Researcher: The target is the putative ribosomal N-acetyltransferase YdaF.

Target sequence: MTIKIDSNIELRLLKLSDSADIFNTINNQREYLGKWLPFVSFTQEIKDTEKFVNSIINAPQEKLEHTFTIRKQNQFIGLIGLKNTNKTTKITEIGYWLSEKFQKQGIMSKSVEKLCNFAFEEQGFYKIEIKCAVKNRASSNIPKKLGFELERIEHNGELLSGNIYTDLEVYSKLKSDF

Starting minibinder: MDEEEYRRISEALQRAYFALKRAYKNGEITKEQAKRNAEELHEIAKELEERYGISLKYLLFYLDMFIKSLSQ

Modelled complex:
Amino acid sequence: MTIKIDSNIELRLLKLSDSADIFNTINNQREYLGKWLPFVSFTQEIKDTEKFVNSIINAPQEKLEHTFTIRKQNQFIGLIGLKNTNKTTKITEIGYWLSEKFQKQGIMSKSVEKLCNFAFEEQGFYKIEIKCAVKNRASSNIPKKLGFELERIEHNGELLSGNIYTDLEVYSKLKSDF
Amino acid sequence: MDEEEYRRISEALQRAYFALKRAYKNGEITKEQAKRNAEELHEIAKELEERYGISLKYLLFYLDMFIKSLSQ
Repeated sequence: MTIKIDSNIELRLLKLSDSADIFNTINNQREYLGKWLPFVSFTQEIKDTEKFVNSIINAPQEKLEHTFTIRKQNQFIGLIGLKNTNKTTKITEIGYWLSEKFQKQGIMSKSVEKLCNFAFEEQGFYKIEIKCAVKNRASSNIPKKLGFELERIEHNGELLSGNIYTDLEVYSKLKSDF
Repeated sequence: MDEEEYRRISEALQRAYFALKRAYKNGEITKEQAKRNAEELHEIAKELEERYGISLKYLLFYLDMFIKSLSQ
């Protein structure tokens, strides 16, 4: 399955064969990605990435949890996906990260917007959340640009590298406002 | 418990996880020993989450994956 973002960029459904691209990107950018992404320190060899990818691919279909590679002209540049779904309330969360070289080009904003459309129009969710560490402005700029509202703060919501807790800003958007 | 104590405990649990993986990979412990130790570490991490209201979700995720790999 593929979601076109523009003429050069697309989202491709995650496959086990993507594990090498994901691992190599993390391994080459540990300091950059590890600042806000706690899983980086746990990603020590390609098998760690394969286990992560397998856990997503083999997840029960009723969870409606889709993860995509972000591809620029076939090059892997990041991940985006639906996670932490609640089928009763029809709430999902969007998580994402992008390789440093491709920051500040509008790529992630466009990708999140398209994934919102997929989640609301094709998957039947009523509400989307994005959780950002309070000091991670690059991450929080995405939901702000897309008209998400800051709904709440989760105190000590995530343990970062260096074992420092951070609060999480929880941004949300309703289907009725899409 | 204060913030520095939580930090030290979190670091210790993470080190224990990586040491356990290394010991199993190097043949220093059996599959059964590795599974038992990983299950104990998982239980300790969950108790600390509950007692202190902290999140150890990535440690718990990777412990769970490791335990599952030892059950096959």

All structures and shifts in binding here are computed, not measured.

The first step changes the binder with Tyr17Arg and Tyr58Lys. Both tyrosines rest against target Phe42, and Tyr58 also meets Pro38 and Phe39 and hydrogen-bonds to Glu158. Where is this variant predicted to land relative to the start?

Modeller: Far below it, with no reliable placement on the target. Flexible, charged side chains probably suit this nonpolar patch poorly, though neither change can be blamed alone.

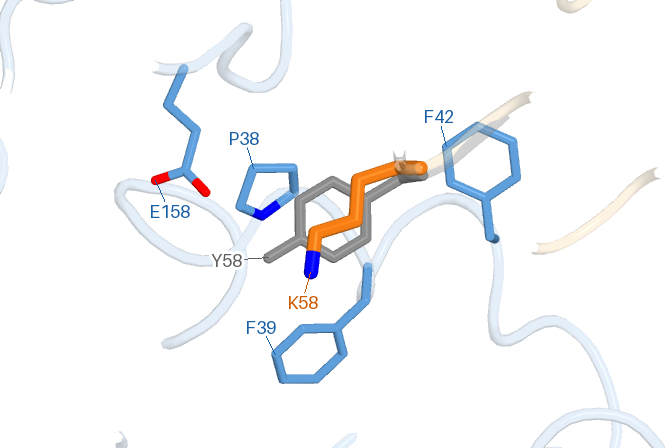
Tyr58Lys, overlaid on the earlier pose near Pro38, Phe39, Phe42 and Glu158, with the old side chain gray, the new one orange and target residues blue. These views use one predicted model apiece and draw its polar contacts as dashes; only those that persist from model to model count as bonds in the text.

Researcher: Binder Phe18, in the first helix, lies against target Phe42 and Gln44. Does Phe18Tyr compromise predicted binding?

Modeller: Yes, and the pose becomes uncertain. The added hydroxyl may be costly to bury there. The start remains the baseline.

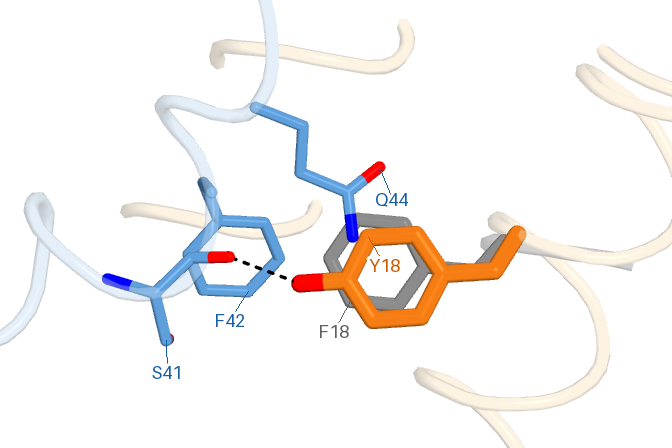
Phe18Tyr beside target Ser41, Phe42 and Gln44.

Researcher: Binder Arg7 touches target Asn163, and Tyr62, in the third helix, touches target Phe42. With Arg7Glu and Tyr62Phe, is the modelled grip tighter?

Modeller: Seemingly yes, and this becomes the baseline. Glu7 lies against target Ile164 and Tyr165 and hydrogen-bonds to the latter's backbone. Phe62 keeps the Phe42 contact. The new bond or the less polar ring could account for the gain.

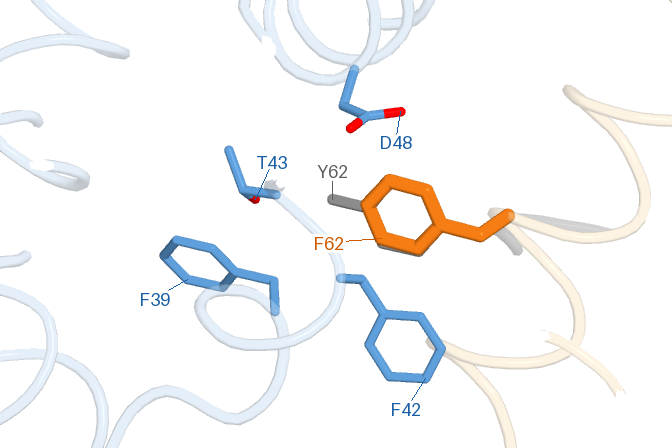
Tyr62Phe beside target Phe39, Phe42, Thr43 and Asp48.

Researcher: Binder Lys21 forms a salt bridge with target Asp48, and loop residue Ile54 touches target Tyr165. With Lys21Arg and Ile54Leu, does the predicted hold differ?

Modeller: Yes, it holds better, and both carry forward. Arg21 pairs with target Glu45 as well as Asp48, plausibly because its broad charged group spans both acids. Leu54 reaches target Asn156 alongside Tyr165. Binder Lys25 also pairs with Glu45, while binder Tyr6 loses a hydrogen bond to Asn156. Either change could be responsible.

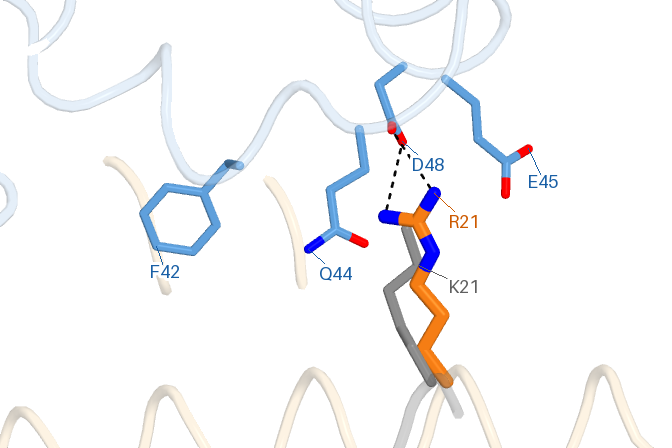
Lys21Arg beside target Phe42, Gln44, Glu45 and Asp48.

Researcher: Binder Phe62 sits against target Phe42. What does Phe62Ile do to predicted binding?

Modeller: It weakens it sharply, leaving no dependable pose. Isoleucine is hydrophobic too, but probably cannot replace a flat ring against Phe42.

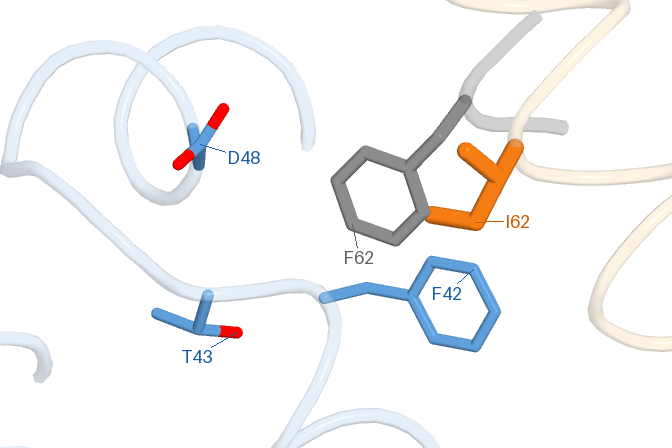
Phe62Ile beside target Phe42, Thr43 and Asp48.

Researcher: Back to binder Phe18, against target Phe42 and Gln44. Is Phe18Leu bad news in the predictions?

Modeller: Yes, binding suffers badly. Leu18 only grazes target Ser41 and Gln44, apparently too short for Phe42. Binder Gln14 and Arg21 add contacts nearby, but binder Glu3 and Glu7 lose their hydrogen bonds to target Asn156 and Tyr165.

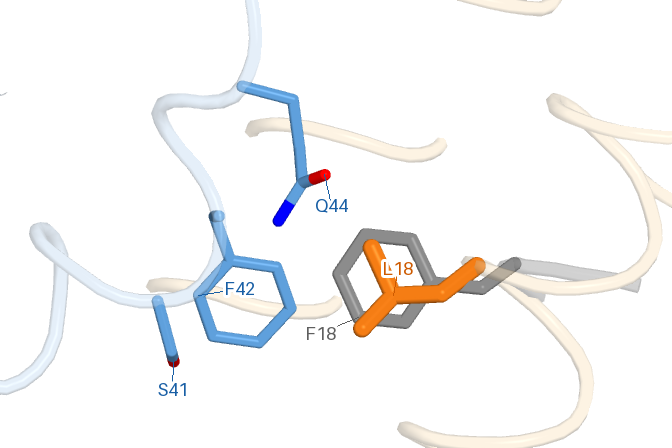
Phe18Leu beside target Ser41, Phe42 and Gln44.

Researcher: Binder loop residue Leu56 brushes target Leu159 and Tyr165, while Tyr58 covers target Pro38, Phe39 and Phe42. Where do Leu56Phe and Tyr58His together land against the baseline?

Modeller: Far below it in the predictions. Phe56 finds no lasting contact, and His58 hydrogen-bonds to target Glu158 but misses Phe39. Binder Leu54 loses its contacts, and Glu7 its backbone bond. A disturbed loop or the smaller, more polar ring at 58 could explain this.

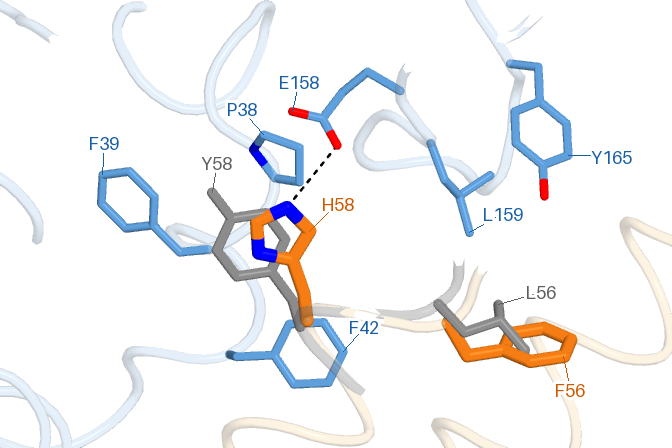
Tyr58His and Leu56Phe beside target Pro38, Phe39, Phe42, Glu158, Leu159 and Tyr165.

Researcher: Does Phe62Leu, replacing that binder ring against target Phe42, compromise predicted binding?

Modeller: Yes, severely, and the binder cannot be placed with confidence. With isoleucine faring similarly, the position seems to need an aromatic ring.

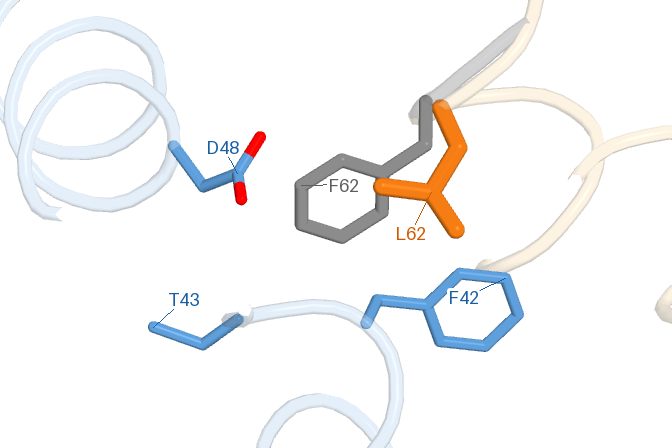
Phe62Leu, overlaid on the earlier pose near target Phe42, Thr43 and Asp48.

Researcher: Phe18Ser puts a small polar residue where the binder's ring meets target Phe42 and Gln44. Is the modelled grip tighter?

Modeller: Seemingly not; it loosens greatly. Ser18 hydrogen-bonds to Gln44 but leaves Phe42, and binder Glu3 and Glu7 again lose their hydrogen bonds. One polar link probably cannot repay the lost packing.

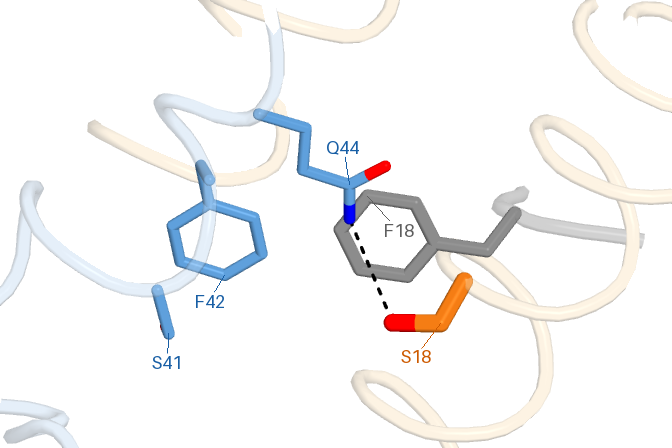
Phe18Ser beside target Ser41, Phe42 and Gln44.

Researcher: Binder Leu54 touches target Asn156 and Tyr165. If Leu54Val accompanies Phe18Tyr, at the Phe42 and Gln44 contact, does the predicted hold differ?

Modeller: Yes, it loses much of its hold. Tyr18 keeps only Gln44, and the shorter Val54 only Tyr165. Tyrosine was already unfavorable alone, so valine's share is unclear.

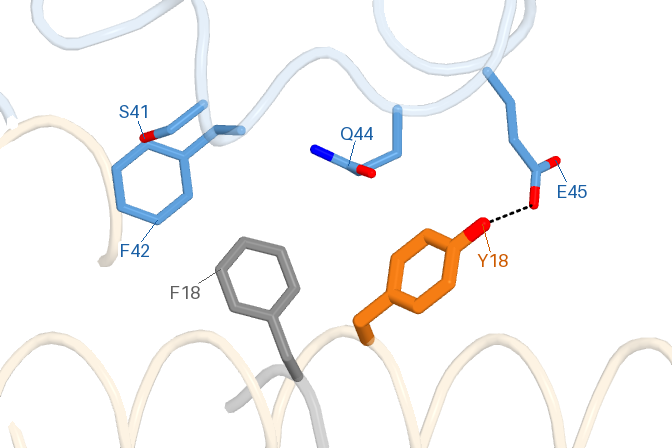
Phe18Tyr beside target Ser41, Phe42, Gln44 and Glu45.

Researcher: Binder Glu7 lies along target Asn163, Ile164 and Tyr165, with its backbone bond, and Leu54 meets Asn156 and Tyr165. What do Glu7Lys and Leu54Asn do?

Modeller: Nothing notable; predicted binding holds steady, and the baseline stays. Lys7 touches only Tyr165, Asn54 has no stable partner, and binder Ser55 loses its backbone bond to Tyr165. New contacts from binder Ser10 to Tyr165 and Phe18 to target Ser41 may compensate.

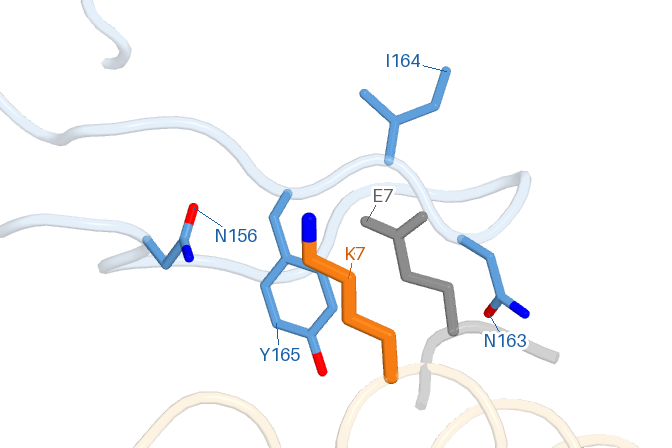
Glu7Lys beside target Asn156, Asn163, Ile164 and Tyr165.

Researcher: At those same binder positions, both touching target Tyr165, are Glu7Ile and Leu54Trp bad news?

Modeller: Yes, predicted binding suffers. Ile7 meets target Leu159 and Asn163, while Trp54 merely skims Asn156. The binder's bonds from Glu3 to Asn156 and Ser55 to Tyr165 disappear, despite some new contacts elsewhere. Tryptophan may be too bulky, but it is not tested alone.

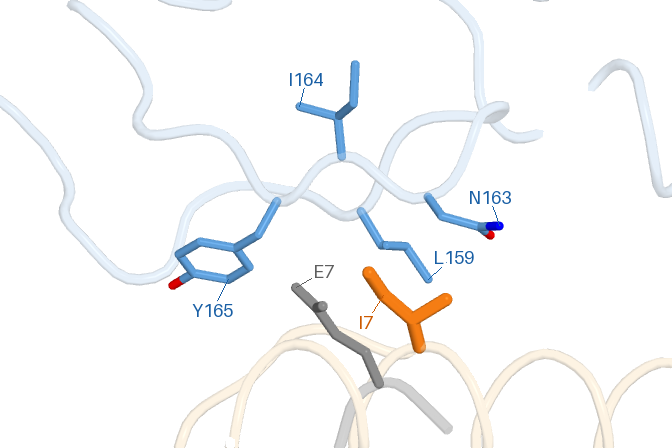
Glu7Ile beside target Leu159, Asn163, Ile164 and Tyr165.

Researcher: Glu3, near the binder's N-terminus, hydrogen-bonds to target Asn156. Where does Glu3Leu land?

Modeller: Far above the baseline in the predictions, so it takes over. Leu3 nestles against Asn156 and target Tyr165. Covering that ring with a nonpolar side chain is likely worth more than an exposed hydrogen bond that competes with water.

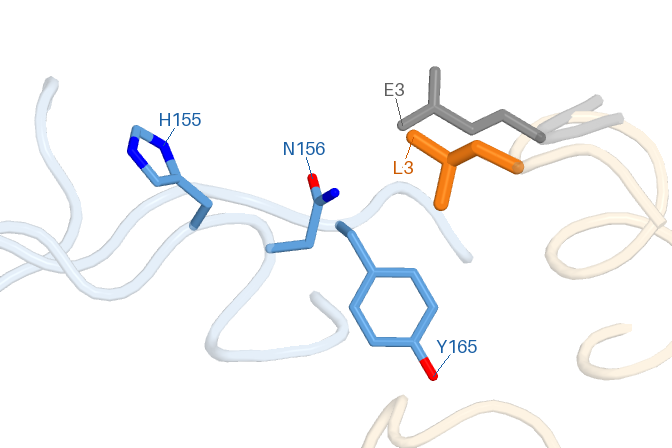
Glu3Leu beside target His155, Asn156 and Tyr165.

Researcher: The backbone of binder loop residue Ser55 hydrogen-bonds to target Tyr165, while binder Lys68 has no regular partner. Do Ser55Pro and Lys68Glu compromise predicted binding?

Modeller: No, they roughly match the baseline and are not kept. Pro55 preserves the bond and touches target Gly157 and Tyr165, so the loop seems to tolerate its rigidity. Glu68 stays out of contact.

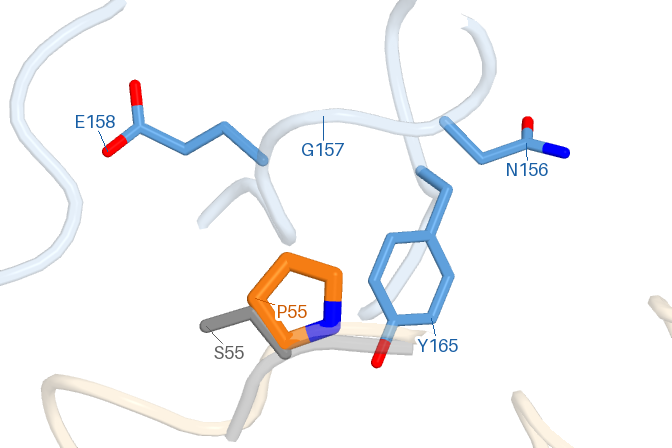
Ser55Pro beside target Asn156, Gly157, Glu158 and Tyr165.

Researcher: Binder Met65 just brushes target Lys51, and Phe18 still meets Phe42 and Gln44. With Met65Ile and Phe18Tyr, is the modelled grip tighter?

Modeller: Seemingly not; it loosens. Yet Tyr18 keeps both contacts and hydrogen-bonds to target Ser41's backbone, and Ile65 settles against Lys51. The contacts don't explain the drop, though it agrees with the other Tyr18 variants.

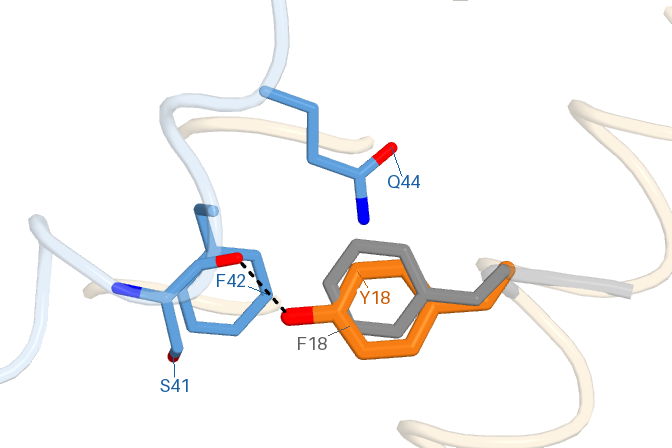
Phe18Tyr beside target Ser41, Phe42 and Gln44.

Researcher: Binder Leu3 meets target Asn156 and Tyr165, and binder Tyr6 also touches Tyr165. With Leu3Glu and Tyr6Arg, does the predicted hold differ?

Modeller: Yes, it loses hold. Glu3 hardly reaches either residue, though Arg6 keeps Tyr165. Binder Leu54 leaves that ring while Ser10 and Ser55 gain contacts with it. Losing Leu3 is the likely cause, given its earlier effect alone, but Arg6 may contribute.

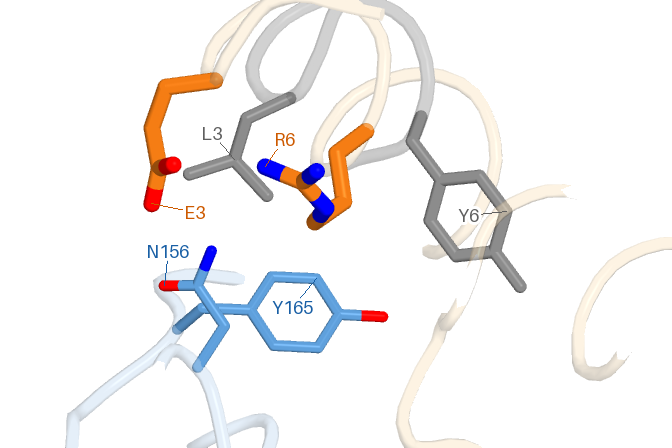
Leu3Glu and Tyr6Arg beside target Asn156 and Tyr165.

Researcher: Which design is best overall?

Modeller: The one carrying Glu3Leu, Arg7Glu, Lys21Arg, Ile54Leu and Tyr62Phe. It is predicted to bind far better than the start, with a confidently modelled interface.

Its sequence is: MDLEEYERISEALQRAYFALRRAYKNGEITKEQAKRNAEELHEIAKELEERYGLSLKYLLFFLDMFIKSLSQ

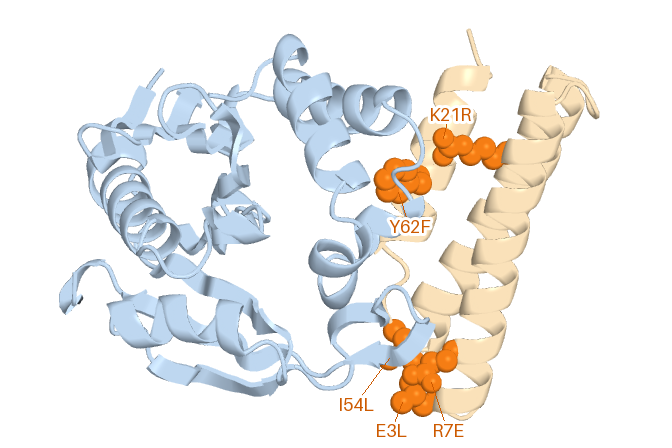
The whole final complex, with the target pale blue, the binder pale orange and side chains that differ from the start as orange spheres.

Researcher: What does this target want from a binder?

Modeller: The predictions favor aromatic rings around target Phe42: phenylalanine at binder positions 18 and 62, and tyrosines at 17 and 58, although those tyrosines are only replaced alongside other changes. Around target Asn156 and Tyr165, they favor leucine at binder position 3, the clearest single gain. Glu7 and Leu54 fit there too but appear replaceable. At target Glu45 and Asp48, the favored design offers positive charge from Arg21 and Lys25.

They argue against leucine, serine or tyrosine at binder position 18, aliphatic side chains at 62, and probably charges in place of the rings at 17 and 58. At positions 3 and 18, a hydrogen bond is predicted to be a poor trade for well-fitted nonpolar packing.